# Side-chain changes in a minibinder against a Pseudorhodoferax thioesterase domain

The surface that the binder covers consists mainly of neighbouring β-strands and a short loop, with hydrophobic side chains and exposed backbone bordered by charged groups. It belongs to a thioesterase domain-containing protein from Pseudorhodoferax, and the sequence used may represent a single domain. The binder, 81 residues long, meets it chiefly through its second and third helices.

Target sequence: MSALATAVCDVPQGATSRSQAIALLDAALIQAALARNPAAQSVDVIDLHLGFVQPGGTGLQAEGQVTGGGRSVCFCEAELRDAAGQLVARAMATLRYRPSTSPGA

Starting binder: GLSMSEIEAELRKEAEELFEEYAEEAIKYLKEYYDEEELESILKSGMRHIVKYVYWHYEAYGDTSDIEDIVKDTLINILLN

Structure prediction before any mutation:
């Protein structure tokens, strides 16, 4: 791909944007994965699937949970809900735990 | 026509069968590189993960033509990335 147009973008004030929803879901997925394996220094998101269900009200919060995996891989899901409990968006991801500074086997 | 719950059941069965076929082949080549117990754990829970993603794809697009590619590509990502 040749060079494409670039832009510097801000999140609009007072409105929930798709970018904010994605950021909240991403953080919830990563936090869930790291909570499951406290020894891991980081995770890489291998794939991420997003579904946008409906516009939400105020008070968006994402909740993530681990649904499976092993020592090196973690499967997570996250839901984004507003203060009224409406499901606004959802995500599922495969994450890979990365070792600290030592070469792994 | 089929109800939504019947469509989900058929998609689950198809995705599970495809996953099992591809996982069985992958295990033959990867067990020298992975702890067998870990590989089995990843694949067992990975099946449920991939099957759920197949549902999401169908809900979003109403299209079943991509199921085999979804299962294959997701399994490859789990095992090789």
């Amino acid at each position: 791909m040749s060079a494409l147009a670039t832009a510097v973008c801000d999140v609009p004030q007072g409105a929930t944007s798709r970018s904010q929803a994605i950021a909240l879901l991403d953080a919830a997925l990563i936090q869930a994965a790291l909570a499951r394996n406290p020894a891991a220094q980081s995770v890489d998101v291998i794939d991420l699937h997003l579904g946008f269900v409906q516009p939400g009200g105020t008070g968006l919060q994402a909740e993530g949970q681990v649904t499976g995996g092993g020592r090196s891989v973690c499967f997570c899901e996250a839901e984004l809900r507003d203060a009224a409990g409406q499901l606004v968006a959802r995500a599922m991801a495969t994450l890979r735990y990365r070792p600290s500074t030592s070469p792994g086997a | 026509g089929l109800s939504m719950s019947e469509i989900e059941a058929e998609l689950r069965k198809e995705a599970e069968e495809l996953f099992e076929e591809y996982a069985e082949e992958a295990i033959k080549y990867l067990k020298e590189y992975y702890d067998e117990e870990e590989l089995e754990s990843i694949l067992k829970s990975g099946m449920r993960h991939i099957v759920k993603y197949v549902y999401w794809h169908y809900e979003a697009y109403g299209d079943t033509s991509d199921i085999e590619d979804i299962v294959k590509d997701t399994l490859i990502n789990i095992l090789l990335n």

All structures and binding outcomes here are computational predictions, and none is measured. Each mutant is built on and compared with the baseline, the best design up to that point. Changes always refer to binder residues.

## E14R

E14R leaves predicted affinity essentially unchanged and is not kept. Neither glutamate nor arginine makes a steady target contact from this position in helix 1, which probably explains why reversing the charge matters so little.

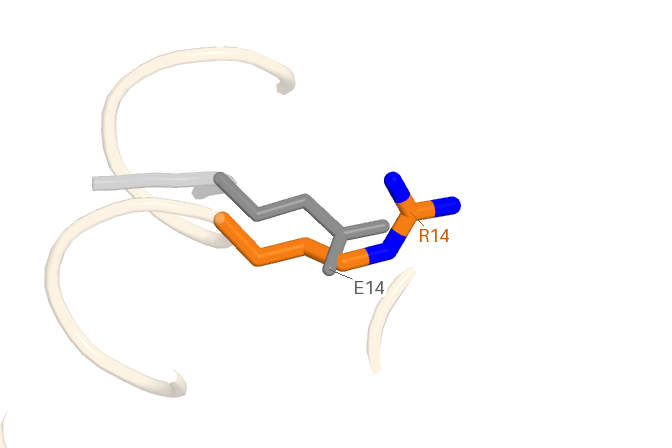
E14R, with no target residue near enough to draw; close-ups show old side chains in gray, new ones in orange and target residues in blue. Throughout, dashed lines are the polar contacts of just the one model drawn; the text follows the consensus of the predictions, so the two can differ.

## D73R

D73R is also predicted to be neutral, and the baseline stands. This helix 3 position has no lasting partner on the target with either charge.

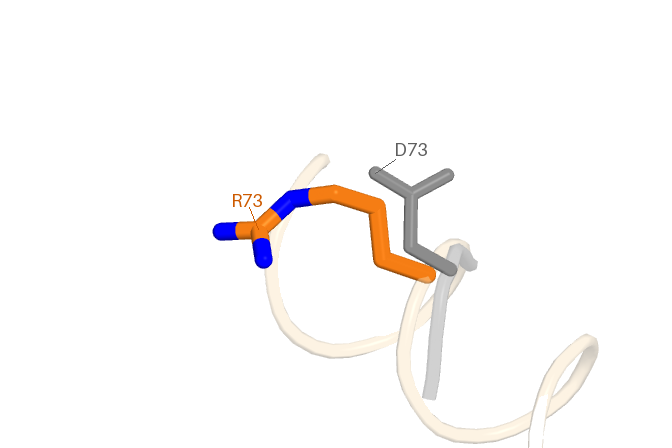
D73R, with no target residue close enough to show.

## E59K

E59K is expected to hurt and is discarded. In helix 2, binder E59 forms a salt bridge with target R90. The mutant cannot be docked reliably, but lysine would replace that attraction with a pair of like charges, a plausible cause of the loss.

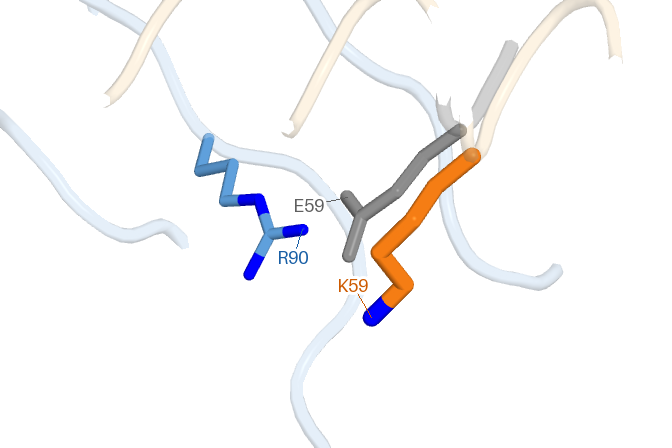
E59K beside target R90.

## E37D+E38D+A60N

With E37D+E38D+A60N the modelled interface improves, and the mutant becomes the baseline. All three changes lie in helix 2. The shorter D38 gives up the salt bridge to target R71, but still rests against that residue and hydrogen-bonds to the backbone of target R71 and S72, as well as to the S72 side chain. Binder D37 and N60, at previously unengaged positions, graze target R71 and L50 respectively, while binder S41 loses its hydrogen bond to the target G69 backbone. These contacts do not clearly explain the gain, and no single change can be credited.

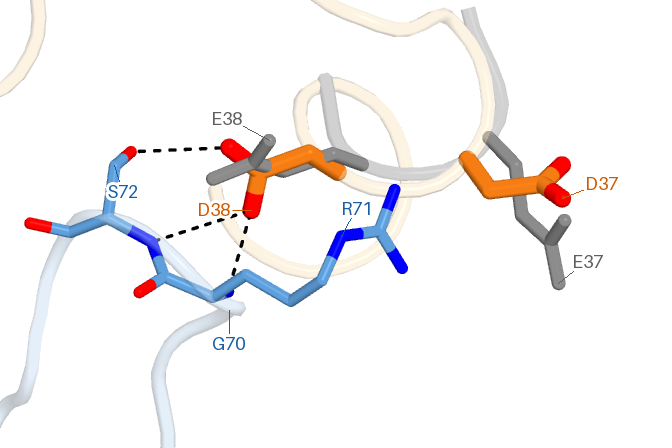
E37D and E38D beside target G70, R71 and S72.

## H49V+L80Y

H49V+L80Y gives a predicted loss and is dropped. Binder H49, midway along helix 2, lies against target F75, M92 and A93 and hydrogen-bonds to target T94. Valine, smaller and nonpolar, reaches only F75. In helix 3, Y80 loses the leucine's faint contact with target R96. A new contact between binder I42 and target F75 does not compensate. Losing histidine is the likelier cause, although its effect is not isolated.

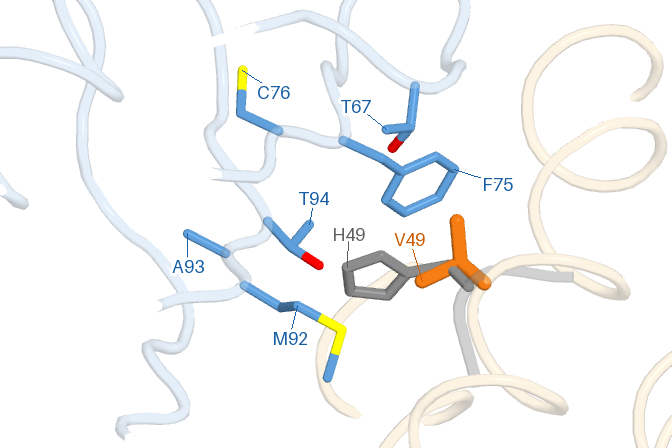
H49V among target residues including F75, M92, A93 and T94.

## D38L+Y53N+Y61I

D38L+Y53N+Y61I is predicted to impair binding severely and is rejected. No dependable binding mode emerges, so any explanation rests on the baseline. Leucine cannot make the hydrogen bonds of D38 to the target loop, and asparagine offers much less surface than Y53 for covering target H49 and M92. Binder Y61 has no steady contact to lose.

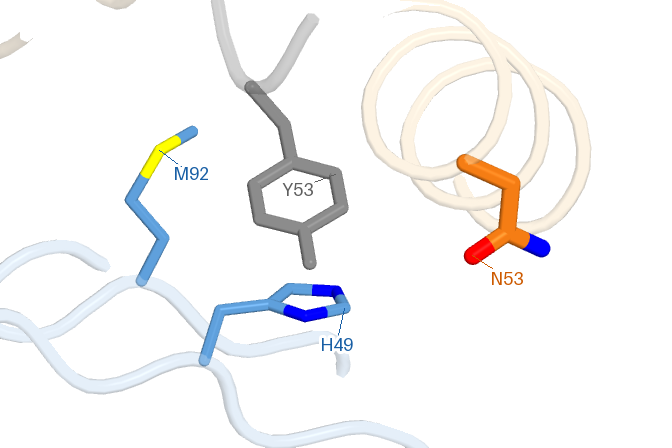
Y53N, superimposed on the baseline pose, with target H49 and M92.

## Y53I

Predicted affinity increases with Y53I, which is carried forward. Tyrosine at this helix 2 position lies against target H49 and M92 and hydrogen-bonds to the former. Isoleucine keeps the packing without the hydrogen bond, and binder S41 regains its bond to the target G69 backbone. A compact hydrophobic side chain may let the helix settle better onto the strands.

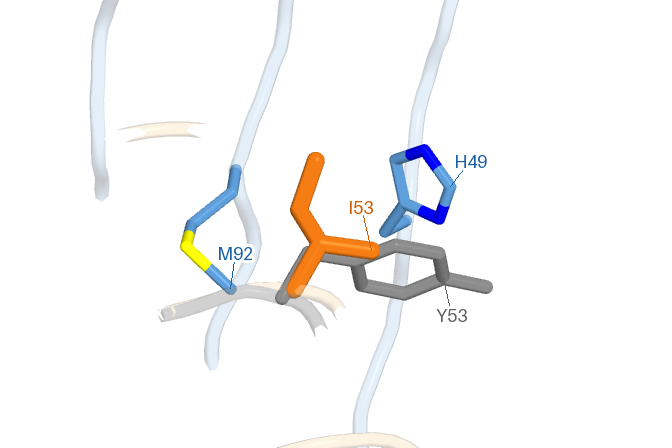
Y53I against target H49 and M92.

## W56L+Y61H

W56L+Y61H brings a predicted gain and becomes the baseline. Leucine preserves the tryptophan's packing against target H49, L50, R90 and M92, losing only A91. Binder residue 61 remains unengaged. Elsewhere, binder N60 gains a hydrogen bond to the target L50 backbone and binder I42 reaches target G70, while binder D38 loses its bond to target S72 and binder I78 leaves target T94. Reduced bulk at position 56 may allow this adjustment, but a contribution from Y61H cannot be excluded.

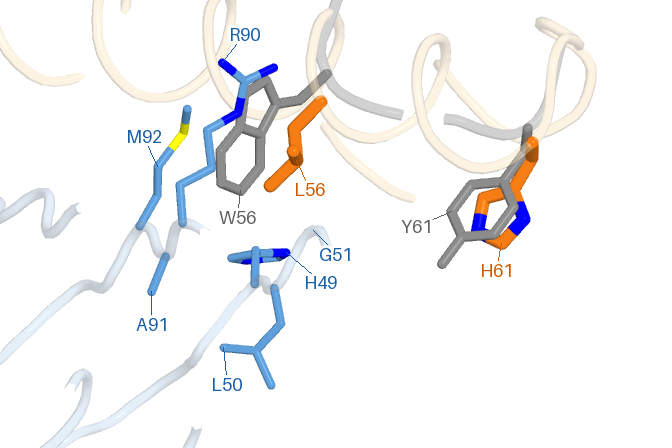
W56L and Y61H, with target residues including H49, L50, R90 and M92.

## I53H+E59K+L80F

The modelled interface deteriorates sharply with I53H+E59K+L80F, so the baseline is retained. Binder H53 still contacts target H49 and M92, though with a more polar group, and F80 merely brushes target R96. Binder K59 forfeits the salt bridge to target R90, and packing on target L50 and G70 is lost. Since E59K is unfavorable alone, it probably accounts for part of the decline.

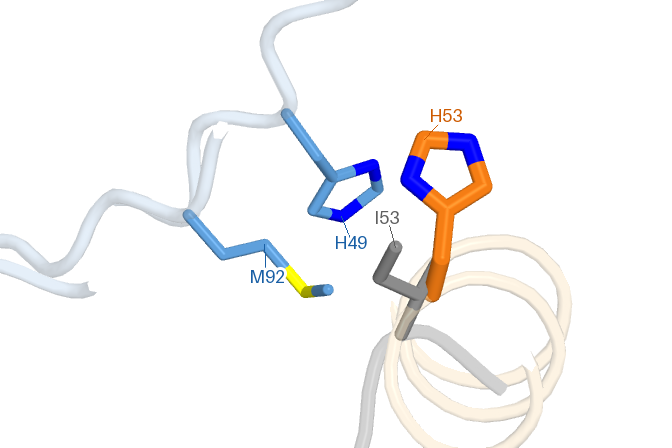
I53H beside target H49 and M92.

## E21D+V71T

E21D+V71T produces a large predicted loss and is not adopted. Neither position, in helices 1 and 3 respectively, steadily contacts the target before or after, and binder Y34 even gains a hydrogen bond to target R96. The contacts do not explain this result; weakened helices or poorer packing within the binder are possibilities.

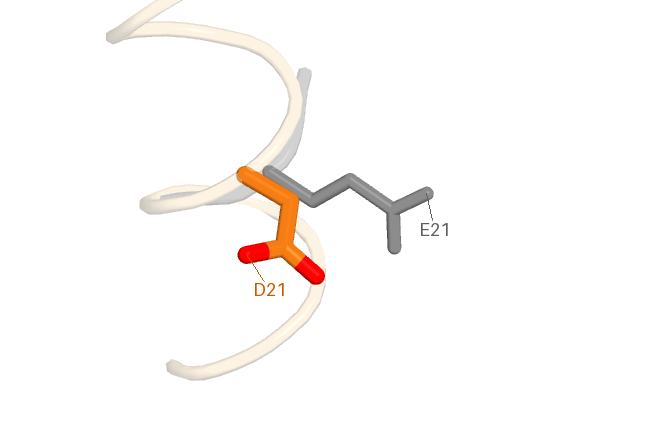
E21D, with no target residue within drawing range.

## K52E+L56A

K52E+L56A is expected to hurt and is set aside. In helix 2, binder K52 pairs with target E77 and lies along target M92. Glutamate breaks that salt bridge and brings a like charge, while alanine is too short to fill the space of L56. Both new residues only skim M92, and binder N60 loses its bond to the target backbone. Either change could be responsible.

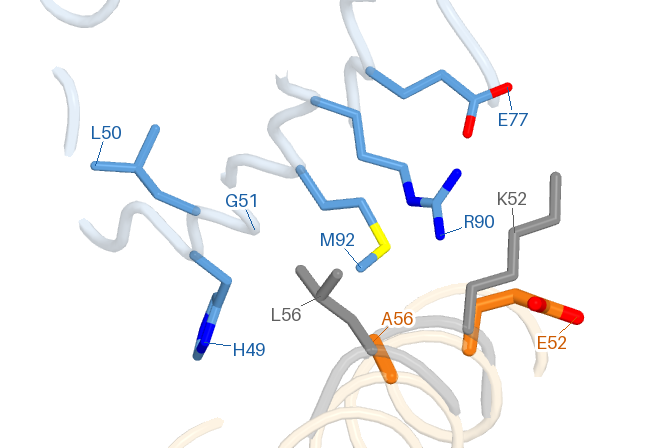
K52E and L56A near target H49, L50, E77, R90 and M92.

## S5E

S5E has no appreciable effect on predicted binding and is not retained. This helix 1 position stays out of the interface, and added packing between binder D35 and target R71 brings no evident benefit.

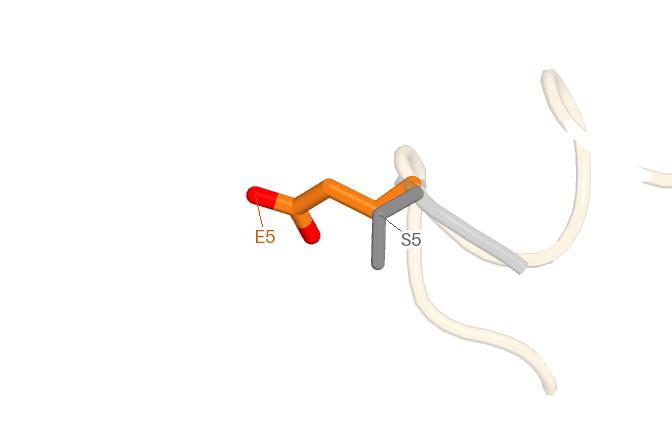
S5E, with no target residue near enough to appear.

## E8I+I27V

The modelled interface is about as good with E8I+I27V as without, so the baseline holds. Both positions are in helix 1, and neither engages the target in either form.

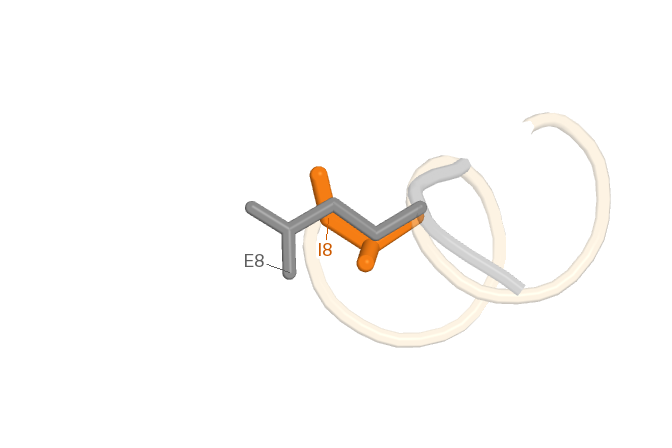
E8I, with no target residue close enough to draw.

## D35E

Predicted affinity holds level with D35E, which is not kept. Binder D35, in the loop before helix 2, forms a salt bridge with target R71. The longer glutamate hardly meets that arginine, but binder D37 takes over the bridge, suggesting that neighbouring acids can stand in for one another.

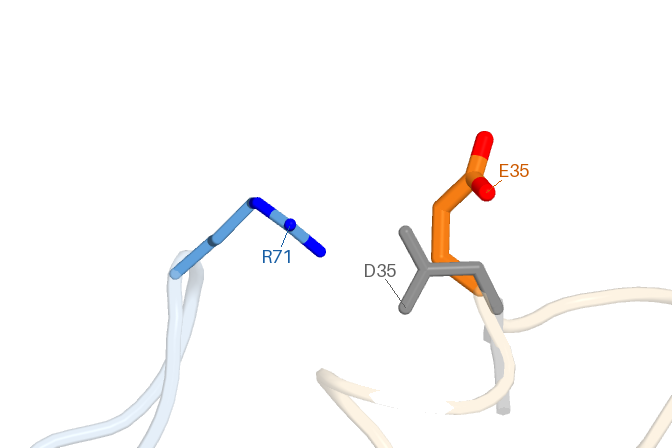
D35E beside target R71.

## I53K

Predicted affinity decreases steeply with I53K, and isoleucine stays. Lysine gains a salt bridge to target D47 and still touches target M92, but no longer covers target H49. Binder L56 and N60 both lose their hold on target L50, and binder I42 leaves target G70. The new ion pair, even with added hydrogen bonds elsewhere, apparently cannot repay the disrupted hydrophobic packing.

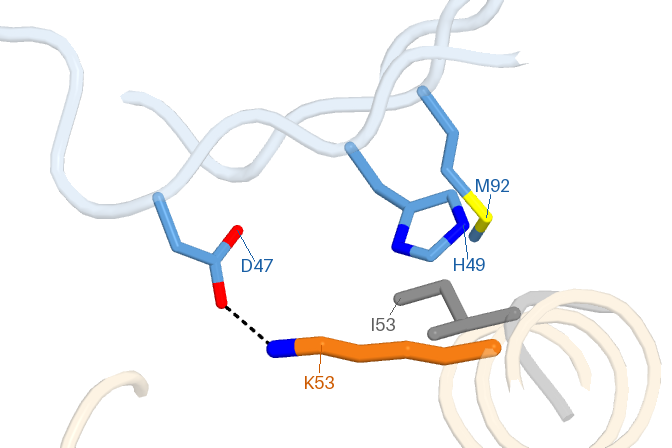
I53K with target D47, H49 and M92.

## S45T+N81D

S45T+N81D is predicted to impair binding and is discarded. In helix 2, threonine retains the serine's packing on target G68 and F75 and its hydrogen bond to the target G69 backbone. At the binder's C terminus, D81 rests against target R96 but loses the backbone hydrogen bond that N81 makes with it. That lost bond, or crowding by the threonine methyl group, could underlie the result.

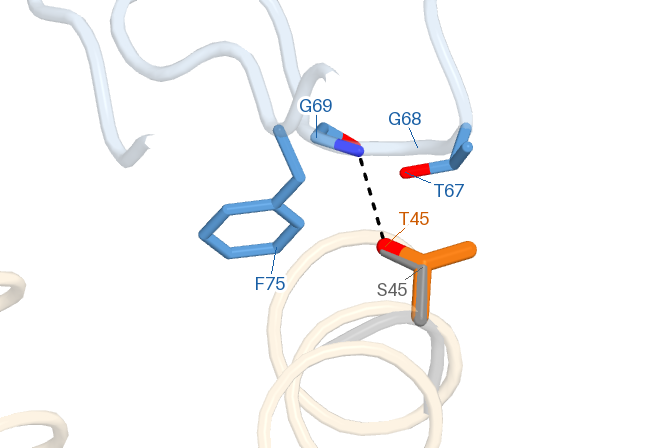
S45T against target T67, G68, G69 and F75.

## D38P+K52Q+I78T

D38P+K52Q+I78T causes a large predicted loss and is rejected. Its placement on the target is too uncertain to assign contacts. Proline removes the carboxylate that can bond to the target R71 backbone, glutamine cannot form a salt bridge with target E77, and threonine offers less hydrophobic surface to target F75 than I78 in helix 3. Their individual costs are unknown.

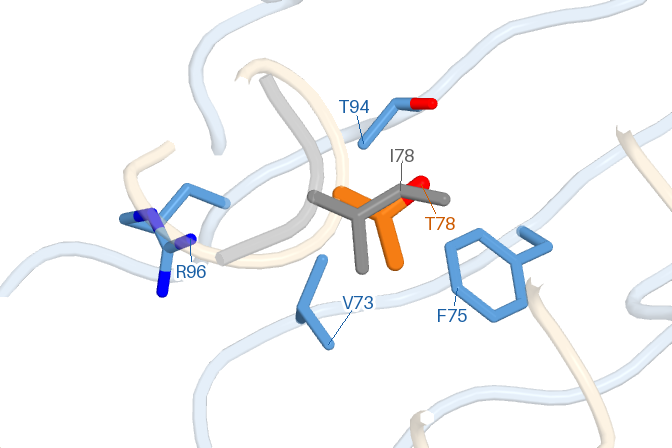
I78T, overlaid on the baseline pose, with target V73, F75, T94 and R96.

## Y34E+L56I

With Y34E+L56I the modelled interface deteriorates markedly, and the baseline is unchanged. In the binder loop, Y34 only grazes target S72 and R96, whereas E34 hydrogen-bonds to target S72 and the R71–S72 backbone. Binder D38, however, loses its contacts with target R71. Isoleucine at 56 sits only loosely against target H49, L50, G51 and M92, perhaps because its β-branched shape fits less well than leucine. Both regions shift, so neither change can be blamed alone.

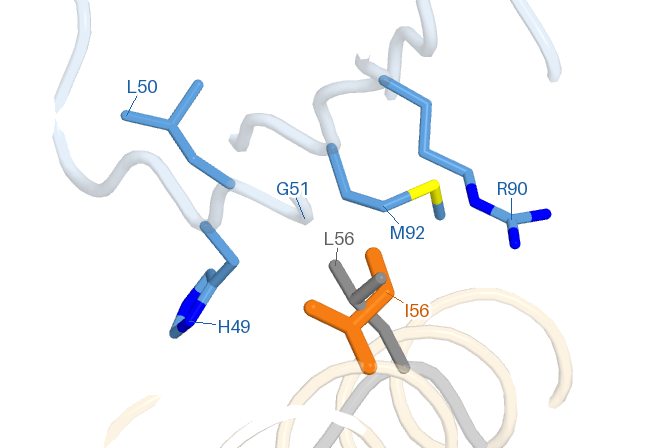
L56I with target H49, L50, G51, R90 and M92.

## The final design

The best design carries E37D+E38D+A60N+Y53I+W56L+Y61H. Its predicted binding is far better than that of the starting binder, and its interface is modelled with confidence.

Final binder: GLSMSEIEAELRKEAEELFEEYAEEAIKYLKEYYDEDDLESILKSGMRHIVKIVYLHYENHGDTSDIEDIVKDTLINILLN

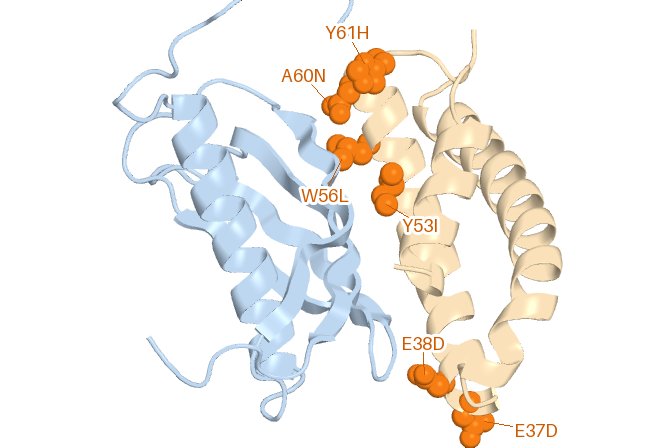
The final complex, with the target in pale blue, the binder in pale orange and side chains that differ from the start as orange spheres.

## What the predictions favor on this target

The predictions favor a binder whose second helix carries most of the interface. Over target H49, L50 and M92, they prefer medium-sized aliphatic side chains: isoleucine at binder position 53 and, on evidence from combined changes, leucine at 56. Binder H49 supplies both packing and hydrogen bonds around target F75, A93 and T94, while binder I42 covers target G70 and V73, and binder I78 lies against target F75.

Around this core, the favored design matches the target's charges, with binder E59 opposite R90, binder K52 opposite E77, and acids at binder positions 35 and 38 near R71. Small polar residues, binder S41, S45 and N60, bond to exposed target backbone, and binder N77 and N81 meet target D47 and R96.

The clearest things to avoid are lysine at binder positions 53 and 59. Combined changes also argue against removing the histidine at 49, the positive charge at 52 or the acid at 38, and against alanine or isoleucine at 56. Changes away from the interface are mostly neutral in the predictions, but E21D+V71T shows that even conservative ones can be costly.